Researcher: The target is bacterial HisH, a subunit of imidazole glycerol phosphate synthase: MITIVDYGTSNLGSMQNMLKKIGASSRLASTSGELRDADKIILPGVGSFDAGMKRLNESGMVPILTEKALVQKVPVLGVCLGMQLMTRGSEEGTLNGLGWLNAVAKRFDQRDDPDLKVPHMGWNEVFVRKDDVFASALPTSARFYFAHSYHVVCDSQDDVLLEARYGKAAITASIAAGNVIAAQFHPEKSHKFGMWFLKRFVERR

The starting binder is a nanobody: QLQLVESGGGLVQAGGSMRLSCAASRNFNGYLIGWHRQAPGKQRELVAKIFVDKAEYADSVKGRFTISRDNTKNTVYLQMNSLKVEDTAVYYCAAYNFRREKTYWGQGTQVTVSS

Predicted complex (target, then binder):
Amino acid sequence: MITIVDYGTSNLGSMQNMLKKIGASSRLASTSGELRDADKIILPGVGSFDAGMKRLNESGMVPILTEKALVQKVPVLGVCLGMQLMTRGSEEGTLNGLGWLNAVAKRFDQRDDPDLKVPHMGWNEVFVRKDDVFASALPTSARFYFAHSYHVVCDSQDDVLLEARYGKAAITASIAAGNVIAAQFHPEKSHKFGMWFLKRFVERR
Amino acid sequence: QLQLVESGGGLVQAGGSMRLSCAASRNFNGYLIGWHRQAPGKQRELVAKIFVDKAEYADSVKGRFTISRDNTKNTVYLQMNSLKVEDTAVYYCAAYNFRREKTYWGQGTQVTVSS
């Protein structure tokens, strides 16, 4: 059973539909009580960093989610904004992030690449950056759908699972840090490659 | 590199109160934060710890000390009431990162309780 965190801002239907297509059951949780027995969690999200953090903080779910992620170490997947909320914070906003990942979200620096379009939007190929079981069977030329104006920079490259090229630089497409997986892209909009990514997460113990 | 700086120590009479502060150089959400103390000739001991909103205390300080945090200021506090001579020690702030499995320590602040 996959538990999807519902803090009031995401269209969660696409995620549940893709999970159903790969044979996984899912439920929504919007309260701490509904998270009590969760043993595999997706933190989704779209929108601004501060709006997401404000809604999570007001939901009362942050303490139990943090216990699940850092102490119980259940499998957790952060998607798009969810990935960025898991960091310490973002240049997009002023609120502290969840602090589950040793990383920060930063503006794209157009001074180093003045032709760079922001946001990063559309399909882009990803490349494996570390030897991790999660990515061991990455399909040839795997591509995912991206739509983001800020990108996560990890304190250590050891946390970076997948990279994408964007402009003159490589950016973090996915993180694997113990039980926590995160994706900047949208698996629920990434067709067969998104199904592959979510299936890897569903099968994760 | 998380850096921690303690302040608020000094001399206080038994029965008095004192508040220690520990300022972090950056966001410490997700860290297990604690106060430890080391009296002369003794081993360093845990006094209080806080993880998110859950606080725990050593038996010797329960009911007298309160740990709290202000995430907007990246600061953790130790409010010490009903101080005893036995509370005399150097107090250290510590932050444990679960992902790196590493503890970061402050330099310590002296608390001296006189009778």
């Amino acid at each position: 059973m996959i538990t999807i965190v519902d803090y009031g801002t995401s269209n969660l239907g696409s995620m549940q539909n893709m999970l159903k297509k790969i044979g996984a059951s899912s439920r929504l949780a919007s309260t701490s009580g509904e998270l009590r027995d969760a043993d595999k969690i997706i933190l989704p999200g779209v929108g601004s960093f501060d709006a997401g953090m404000k809604r999570l903080n007001e939901s009362g779910m942050v303490p139990i989610l943090t216990e699940k992620a850092l102490v119980q170490k259940v499998p957790v997947l952060g998607v798009c904004l969810g990935m960025q909320l898991m960091t310490r914070g973002s240049e997009e906003g002023t609120l502290n992030g969840l602090g589950w990942l040793n990383a920060v979200a930063k503006r794209f620096d157009q001074r180093d690449d003045p032709d760079l379009k922001v946001p990063h939007m559309g399909w882009n190929e990803v490349f494996v950056r570390k030897d991790d079981v999660f990515a061991s069977a990455l399909p040839t030329s795997a591509r995912f759908y991206f739509a983001h104006s800020y990108h996560v920079v990890c304190d250590s490259q050891d946390d970076v699972l997948l990279e994408a090229r964007y402009g003159k630089a490589a950016i973090t497409a996915s993180i694997a840090a113990g039980n926590v997986i995160a994706a900047q892209f949208h698996p629920e909009k990434s067709h067969k490659f998104g199904m592959w990514f979510l299936k890897r997460f569903v099968e994760r113990r | 590199q998380l850096q921690l700086v303690e302040s608020g120590g000094g001399l206080v009479q038994a029965g008095g109160s004192m508040r220690l502060s520990c300022a972090a150089s950056r966001n410490f959400n997700g860290y297990l934060i604690g106060w430890h103390r080391q009296a002369p000739g003794k081993q360093r001991e845990l006094v209080a710890k806080i993880f998110v909103d859950k606080a725990e205390y050593a038996d010797s300080v329960k009911g007298r000390f309160t740990i709290s945090r202000d995430n907007t200021k990246n600061t953790v506090y130790l409010q010490m009431n009903s101080l005893k001579v036995e509370d005399t020690a150097v107090y250290y702030c510590a932050a444990y990162n679960f992902r790196r499995e590493k503890t970061y320590w402050g330099q310590g602040t002296q608390v001296t309780v006189s009778s």

How does it sit?

Modeller: All structures and outcomes here are predictions, not experimental measurements. Numbering runs sequentially along each chain, without an antibody scheme. The binder's CDR1 loop lies against target loop residues Arg88, Asn96 and Gly97. CDR2 meets a target helix at Pro63, Thr66 and Val71, while CDR3 reaches the target's Leu70, Val71, Asn102, Asp155 and Ala177.

Researcher: With the start as our working design, does serine in place of Tyr31 leave the target bound more firmly?

Modeller: No, less firmly in the prediction. Tyr31 only grazes the target's Asn102, yet the serine variant cannot be placed reliably. That faint contact doesn't explain the loss.

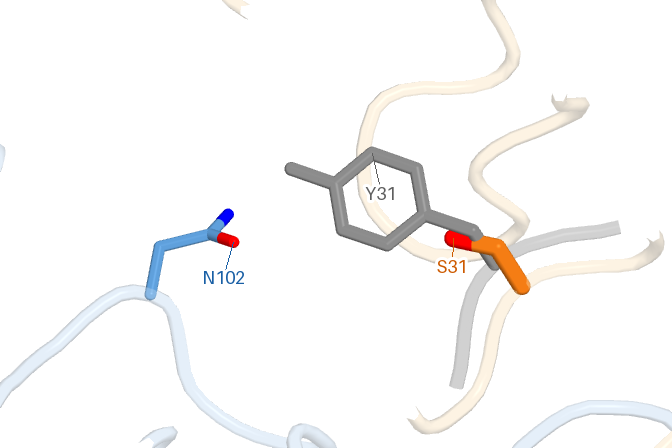
Serine in place of Tyr31 near target Asn102, with the old side chain gray, the new one orange and the target blue. The close-ups each come from a single predicted structure, whose polar contacts are dashed; the text follows the consensus of the predictions, so the two can differ.

Researcher: Is it a worse binder with glutamine in place of Arg26, leucine in place of Asp53 and leucine in place of Phe98?

Modeller: Yes, it is predicted to bind worse. Beforehand, Arg26 forms a salt bridge with target Asp155, Asp53 rests against target Pro63, and Phe98 covers target Leu70 and Val71. Afterwards no dependable binding arrangement emerges, and the blame can't be assigned to any single replacement.

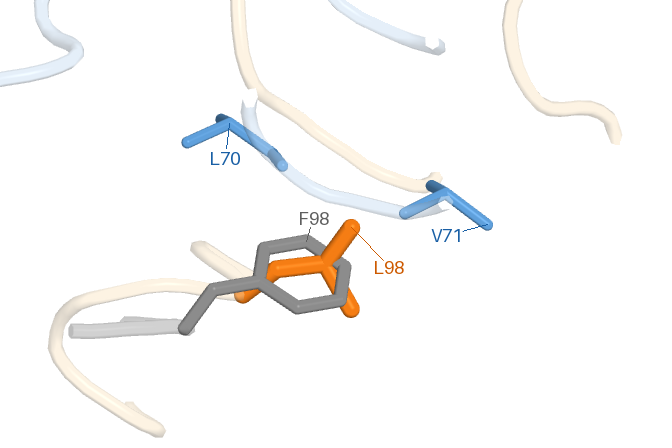
Leucine in place of Phe98, beside target Leu70 and Val71.

Researcher: Does glycine in place of Glu101 compromise recognition of the target?

Modeller: Yes, predicted recognition suffers. Glu101 in CDR3 just brushes the target's Lys73, and with glycine the binder's position becomes uncertain. Losing a negative charge near that lysine may matter, or glycine may loosen the loop.

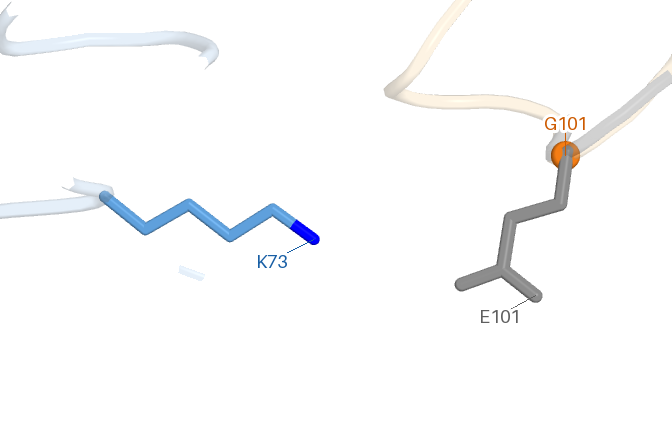
Glycine in place of Glu101 near target Lys73, overlaid on the earlier design's pose.

Researcher: I'm curious whether leucine in place of Phe51 gives a firmer hold.

Modeller: Yes, the computed hold is firmer, and this becomes the working design. Phe51 in CDR2 touches the target's Thr66 and Val71, whereas leucine keeps only Thr66. The smaller side chain may fit the helix more comfortably, though the contacts alone don't explain the gain.

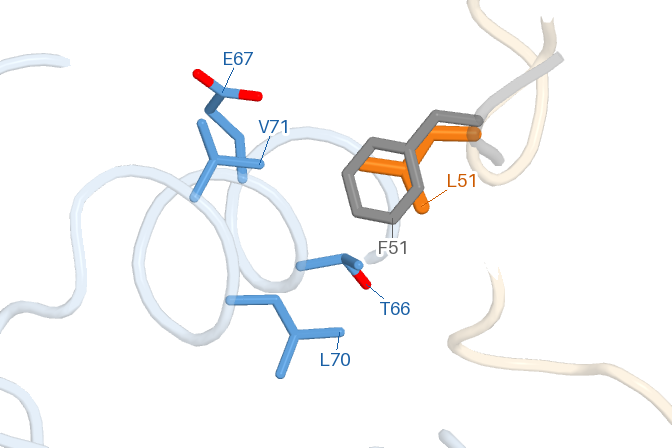
Leucine in place of Phe51, with target Thr66, Glu67, Leu70 and Val71.

Researcher: Is binding worse with histidine in place of Asn29?

Modeller: Yes, far worse, as modelled. Asn29 in CDR1 hydrogen-bonds to the backbone of target Gly97, and the histidine variant has no clear placement. A backbone bond demands precise geometry, which the bulkier ring probably can't reproduce.

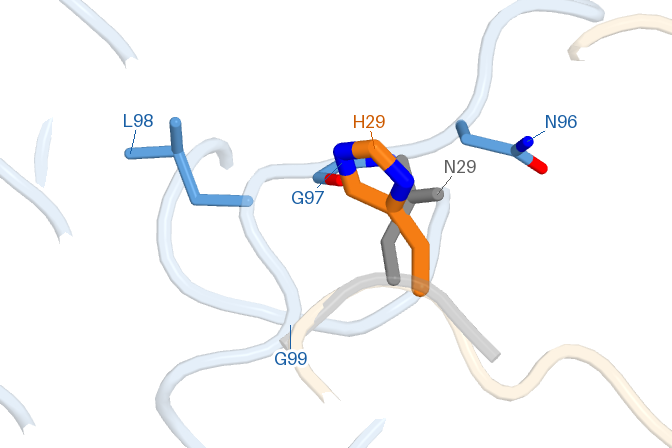
Histidine in place of Asn29, beside the target loop from Asn96 to Gly99.

Researcher: Does aspartate in place of Asn27 compromise recognition?

Modeller: Yes, severely in the prediction. Asn27 hydrogen-bonds to the backbone of target Arg88 and lies against target Asn96. With aspartate, the complex is left ill-defined. Aspartate has nearly the same shape but is charged and lacks the amide's hydrogen-bond donor, so that donor is plausibly what matters.

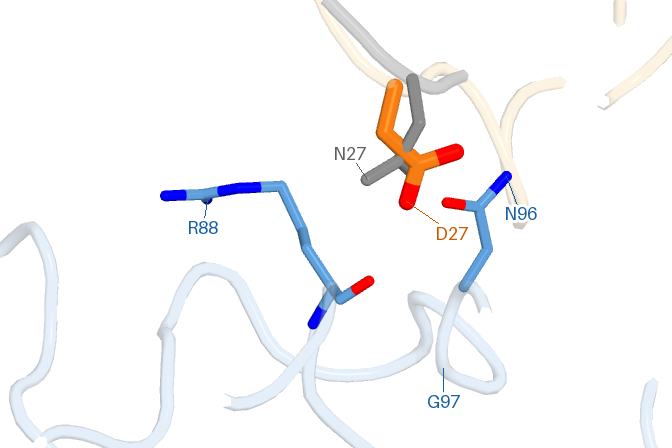
Aspartate in place of Asn27, overlaid on the earlier pose with target Arg88, Asn96 and Gly97.

Researcher: Does isoleucine in place of Phe28 leave the target more firmly bound?

Modeller: Yes, firmer binding is predicted, so the working design takes it. Neither side chain touches the target consistently. However, binder Asn27 gains a hydrogen bond to the backbone of target Gly97, and framework Asn74 gains one to target Asn96. The effect may be indirect, through the shape of CDR1.

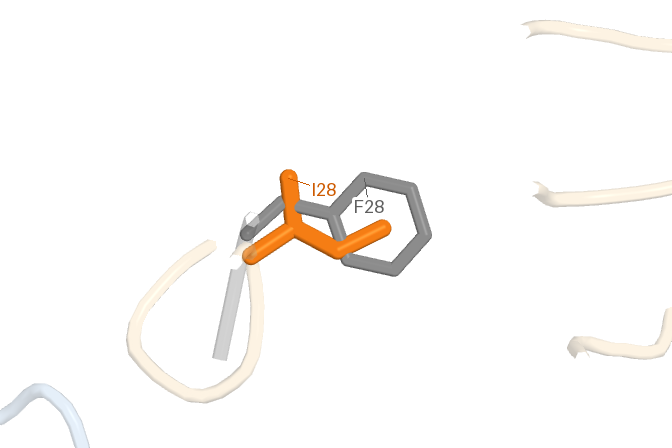
Isoleucine in place of Phe28, with no target residue near enough to draw.

Researcher: Is it a worse binder with phenylalanine back in place of Ile28, tyrosine in place of Phe98 and isoleucine in place of Arg99?

Modeller: No, it is expected to bind better, and all three replacements carry forward. Position 28 still has no consistent contact, and Tyr98 keeps the ring against target Leu70 and Val71. Arg99 hydrogen-bonds to the target's Asn179 and Ala69 backbone, whereas Ile99 nestles against its Leu70 and Ala177.

Elsewhere, binder Arg100 switches its salt bridge from target Asp155 to Asp159, binder Asn27 settles against target Arg88, and the previous trial's added hydrogen bonds disappear. Covering nonpolar surface with isoleucine may help, but this trial doesn't isolate it.

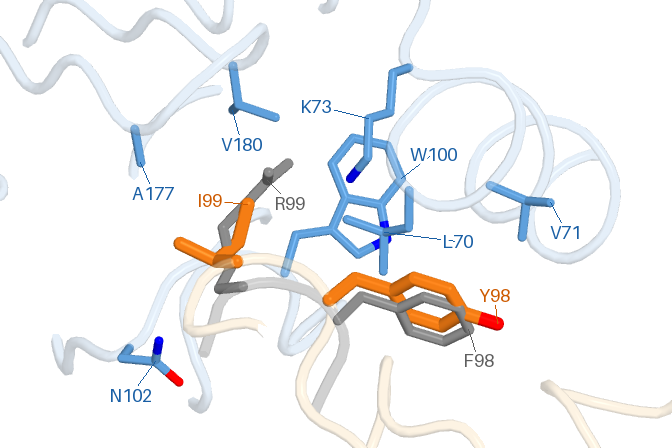
Isoleucine in place of Arg99 and tyrosine in place of Phe98, with target residues including Leu70, Val71 and Ala177.

Researcher: Does valine in place of Gly30 impair recognition?

Modeller: Yes, modelled recognition falls sharply. Gly30 in CDR1 skims the target's Leu70, Leu98, Gly99 and Trp100, while the valine variant finds no convincing fit. There may be no room for a side chain, or the loop may need glycine's backbone freedom.

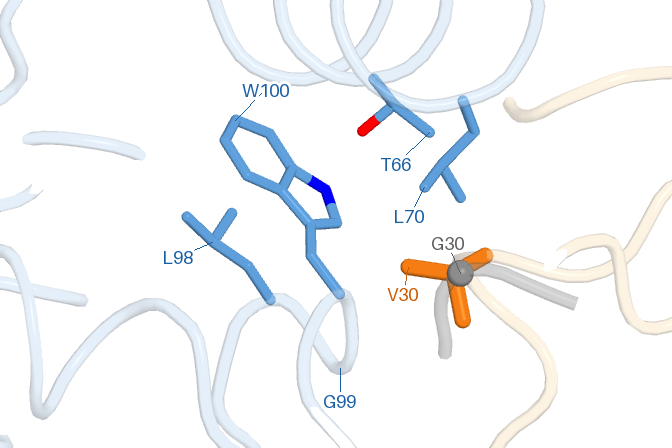
Valine in place of Gly30, among target Thr66, Leu70, Leu98, Gly99 and Trp100.

Researcher: Would glutamine in place of Asn97 tighten the hold?

Modeller: No, the predicted hold is weaker. Both amides hydrogen-bond to the target's Asn102, so the contacts don't account for it. Glutamine's extra length may make that bond costlier to form.

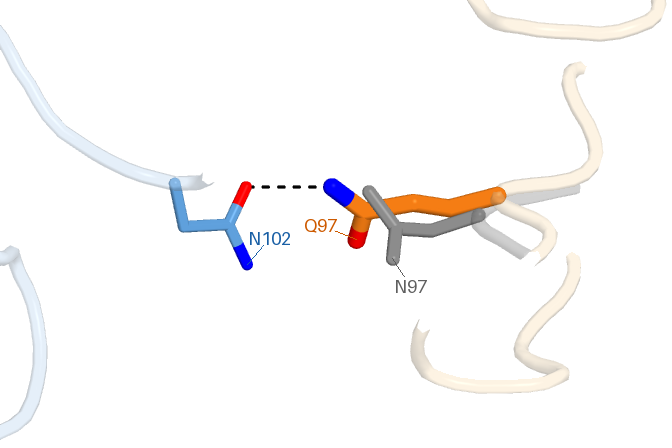
Glutamine in place of Asn97, beside target Asn102.

Researcher: Is the binder worse with phenylalanine in place of Ile99?

Modeller: Yes, computed binding is far worse. Isoleucine fits against target Leu70 and Ala177, but with phenylalanine no trustworthy arrangement appears. Both are hydrophobic, which suggests that size and shape are the constraint.

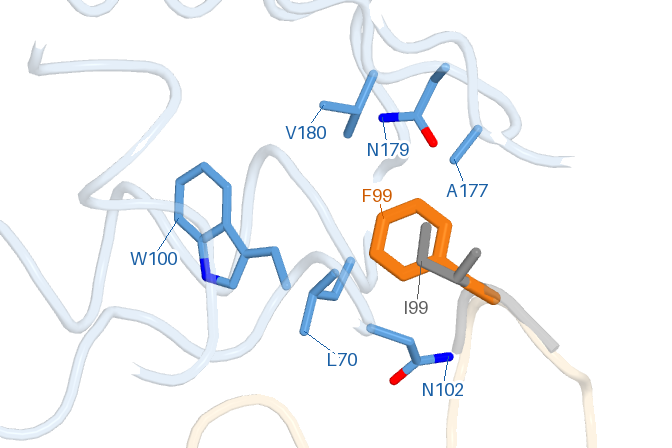
Phenylalanine in place of Ile99, with target residues including Leu70, Trp100, Ala177 and Val180.

Researcher: Does asparagine in place of Arg26 compromise recognition?

Modeller: No, predicted recognition is about the same, and the working design keeps arginine. Arg26 pairs with target Asp155 but also lies against the positively charged target Arg88, which asparagine merely grazes. Losing an attraction and a repulsion together may roughly cancel out.

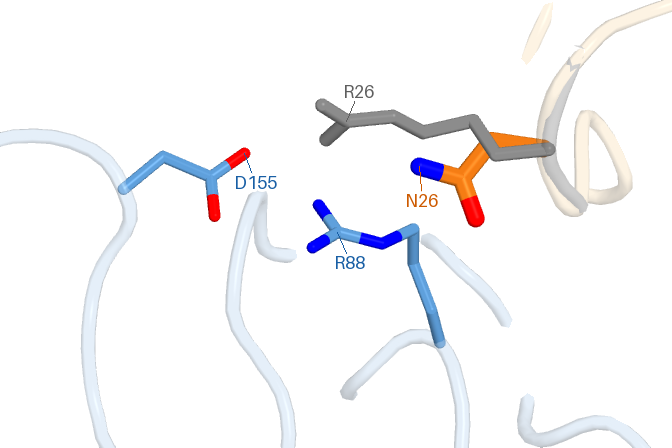
Asparagine in place of Arg26, with target Arg88 and Asp155.

Researcher: I'm curious whether tyrosine in place of Glu101 holds the target more firmly.

Modeller: No, much less firmly, as modelled. Tyrosine leans on target Lys73, which glutamate only brushes, but binder Ile99 loses its contact with target Ala177. The ring may displace CDR3. Since glycine also fares worse here, the negative charge may itself be useful.

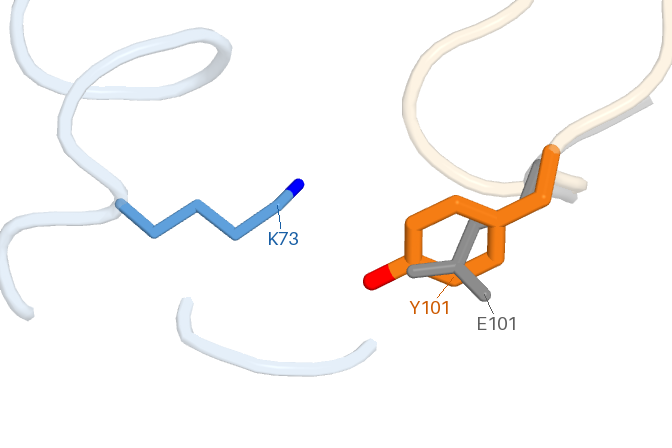
Tyrosine in place of Glu101, beside target Lys73.

Researcher: Is binding worse with phenylalanine in place of Gly30?

Modeller: Yes, predicted binding is far worse. Glycine's light contact with target Leu70 and the loop around target Gly99 gives way to an uncertain placement. As with valine, crowding or backbone strain is a likely cause.

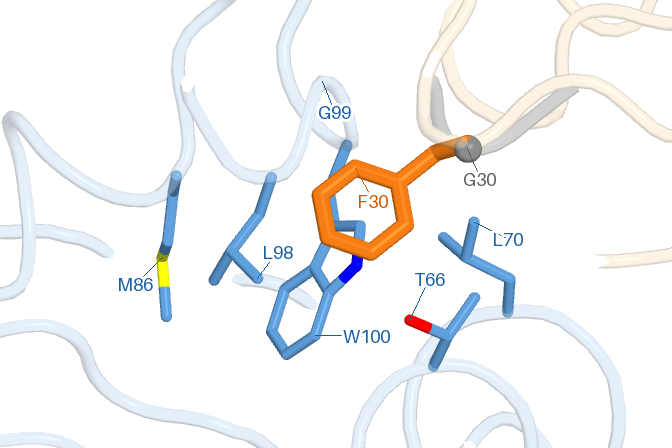
Phenylalanine in place of Gly30, overlaid on the earlier pose with target residues including Leu70, Leu98, Gly99 and Trp100.

Researcher: Does isoleucine in place of Asp53 compromise recognition?

Modeller: Yes, computed recognition drops steeply. Asp53 rests on target Pro63, and the isoleucine variant can't be positioned with confidence. That contact offers little explanation, though aspartate may support the CDR2 turn.

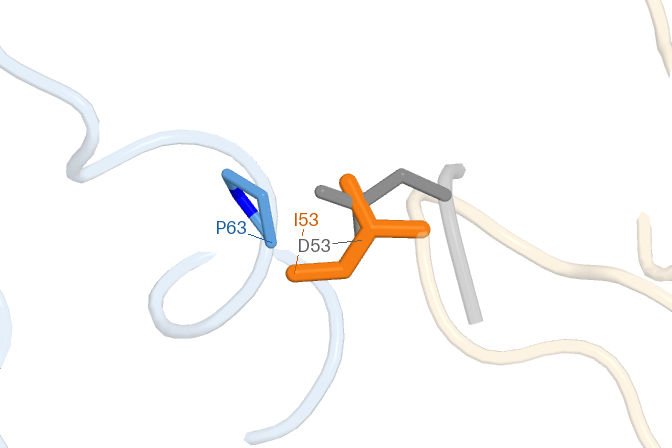
Isoleucine in place of Asp53, overlaid on the earlier pose beside target Pro63.

Researcher: Which design comes out best overall?

Modeller: The one with leucine in place of Phe51, tyrosine in place of Phe98 and isoleucine in place of Arg99: QLQLVESGGGLVQAGGSMRLSCAASRNFNGYLIGWHRQAPGKQRELVAKILVDKAEYADSVKGRFTISRDNTKNTVYLQMNSLKVEDTAVYYCAAYNYIREKTYWGQGTQVTVSS

It is predicted to bind far better than the start, with moderate confidence in its interface.

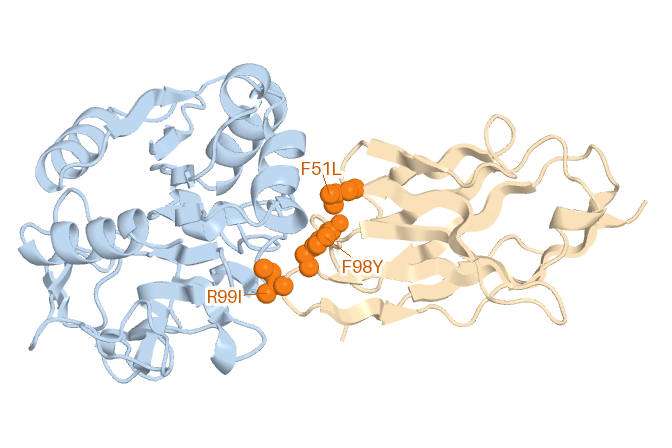
The final complex, with the target pale blue, the binder pale orange and side chains that differ from the start as orange spheres.

Researcher: What does this target want from a binder?

Modeller: The predictions favor well-sized nonpolar contacts along the target's Pro63 to Val71 helix and at its Ala177, supplied by binder Leu51, Val52, the Tyr98 ring and Ile99. Against the target's loops, they favor short amides that form hydrogen bonds, at binder Asn27, Asn29 and Asn97. They also favor keeping the binder's Gly30, Tyr31, Asp53 and Glu101. Its Arg100 supplies a salt bridge, though that residue is never varied, and position 26 tolerates asparagine.

On the binder, the predictions argue against bulk at 30, aromatic rings at 29, 99 or 101, a negative charge at 27, a longer amide at 97 and a branched hydrophobic side chain at 53.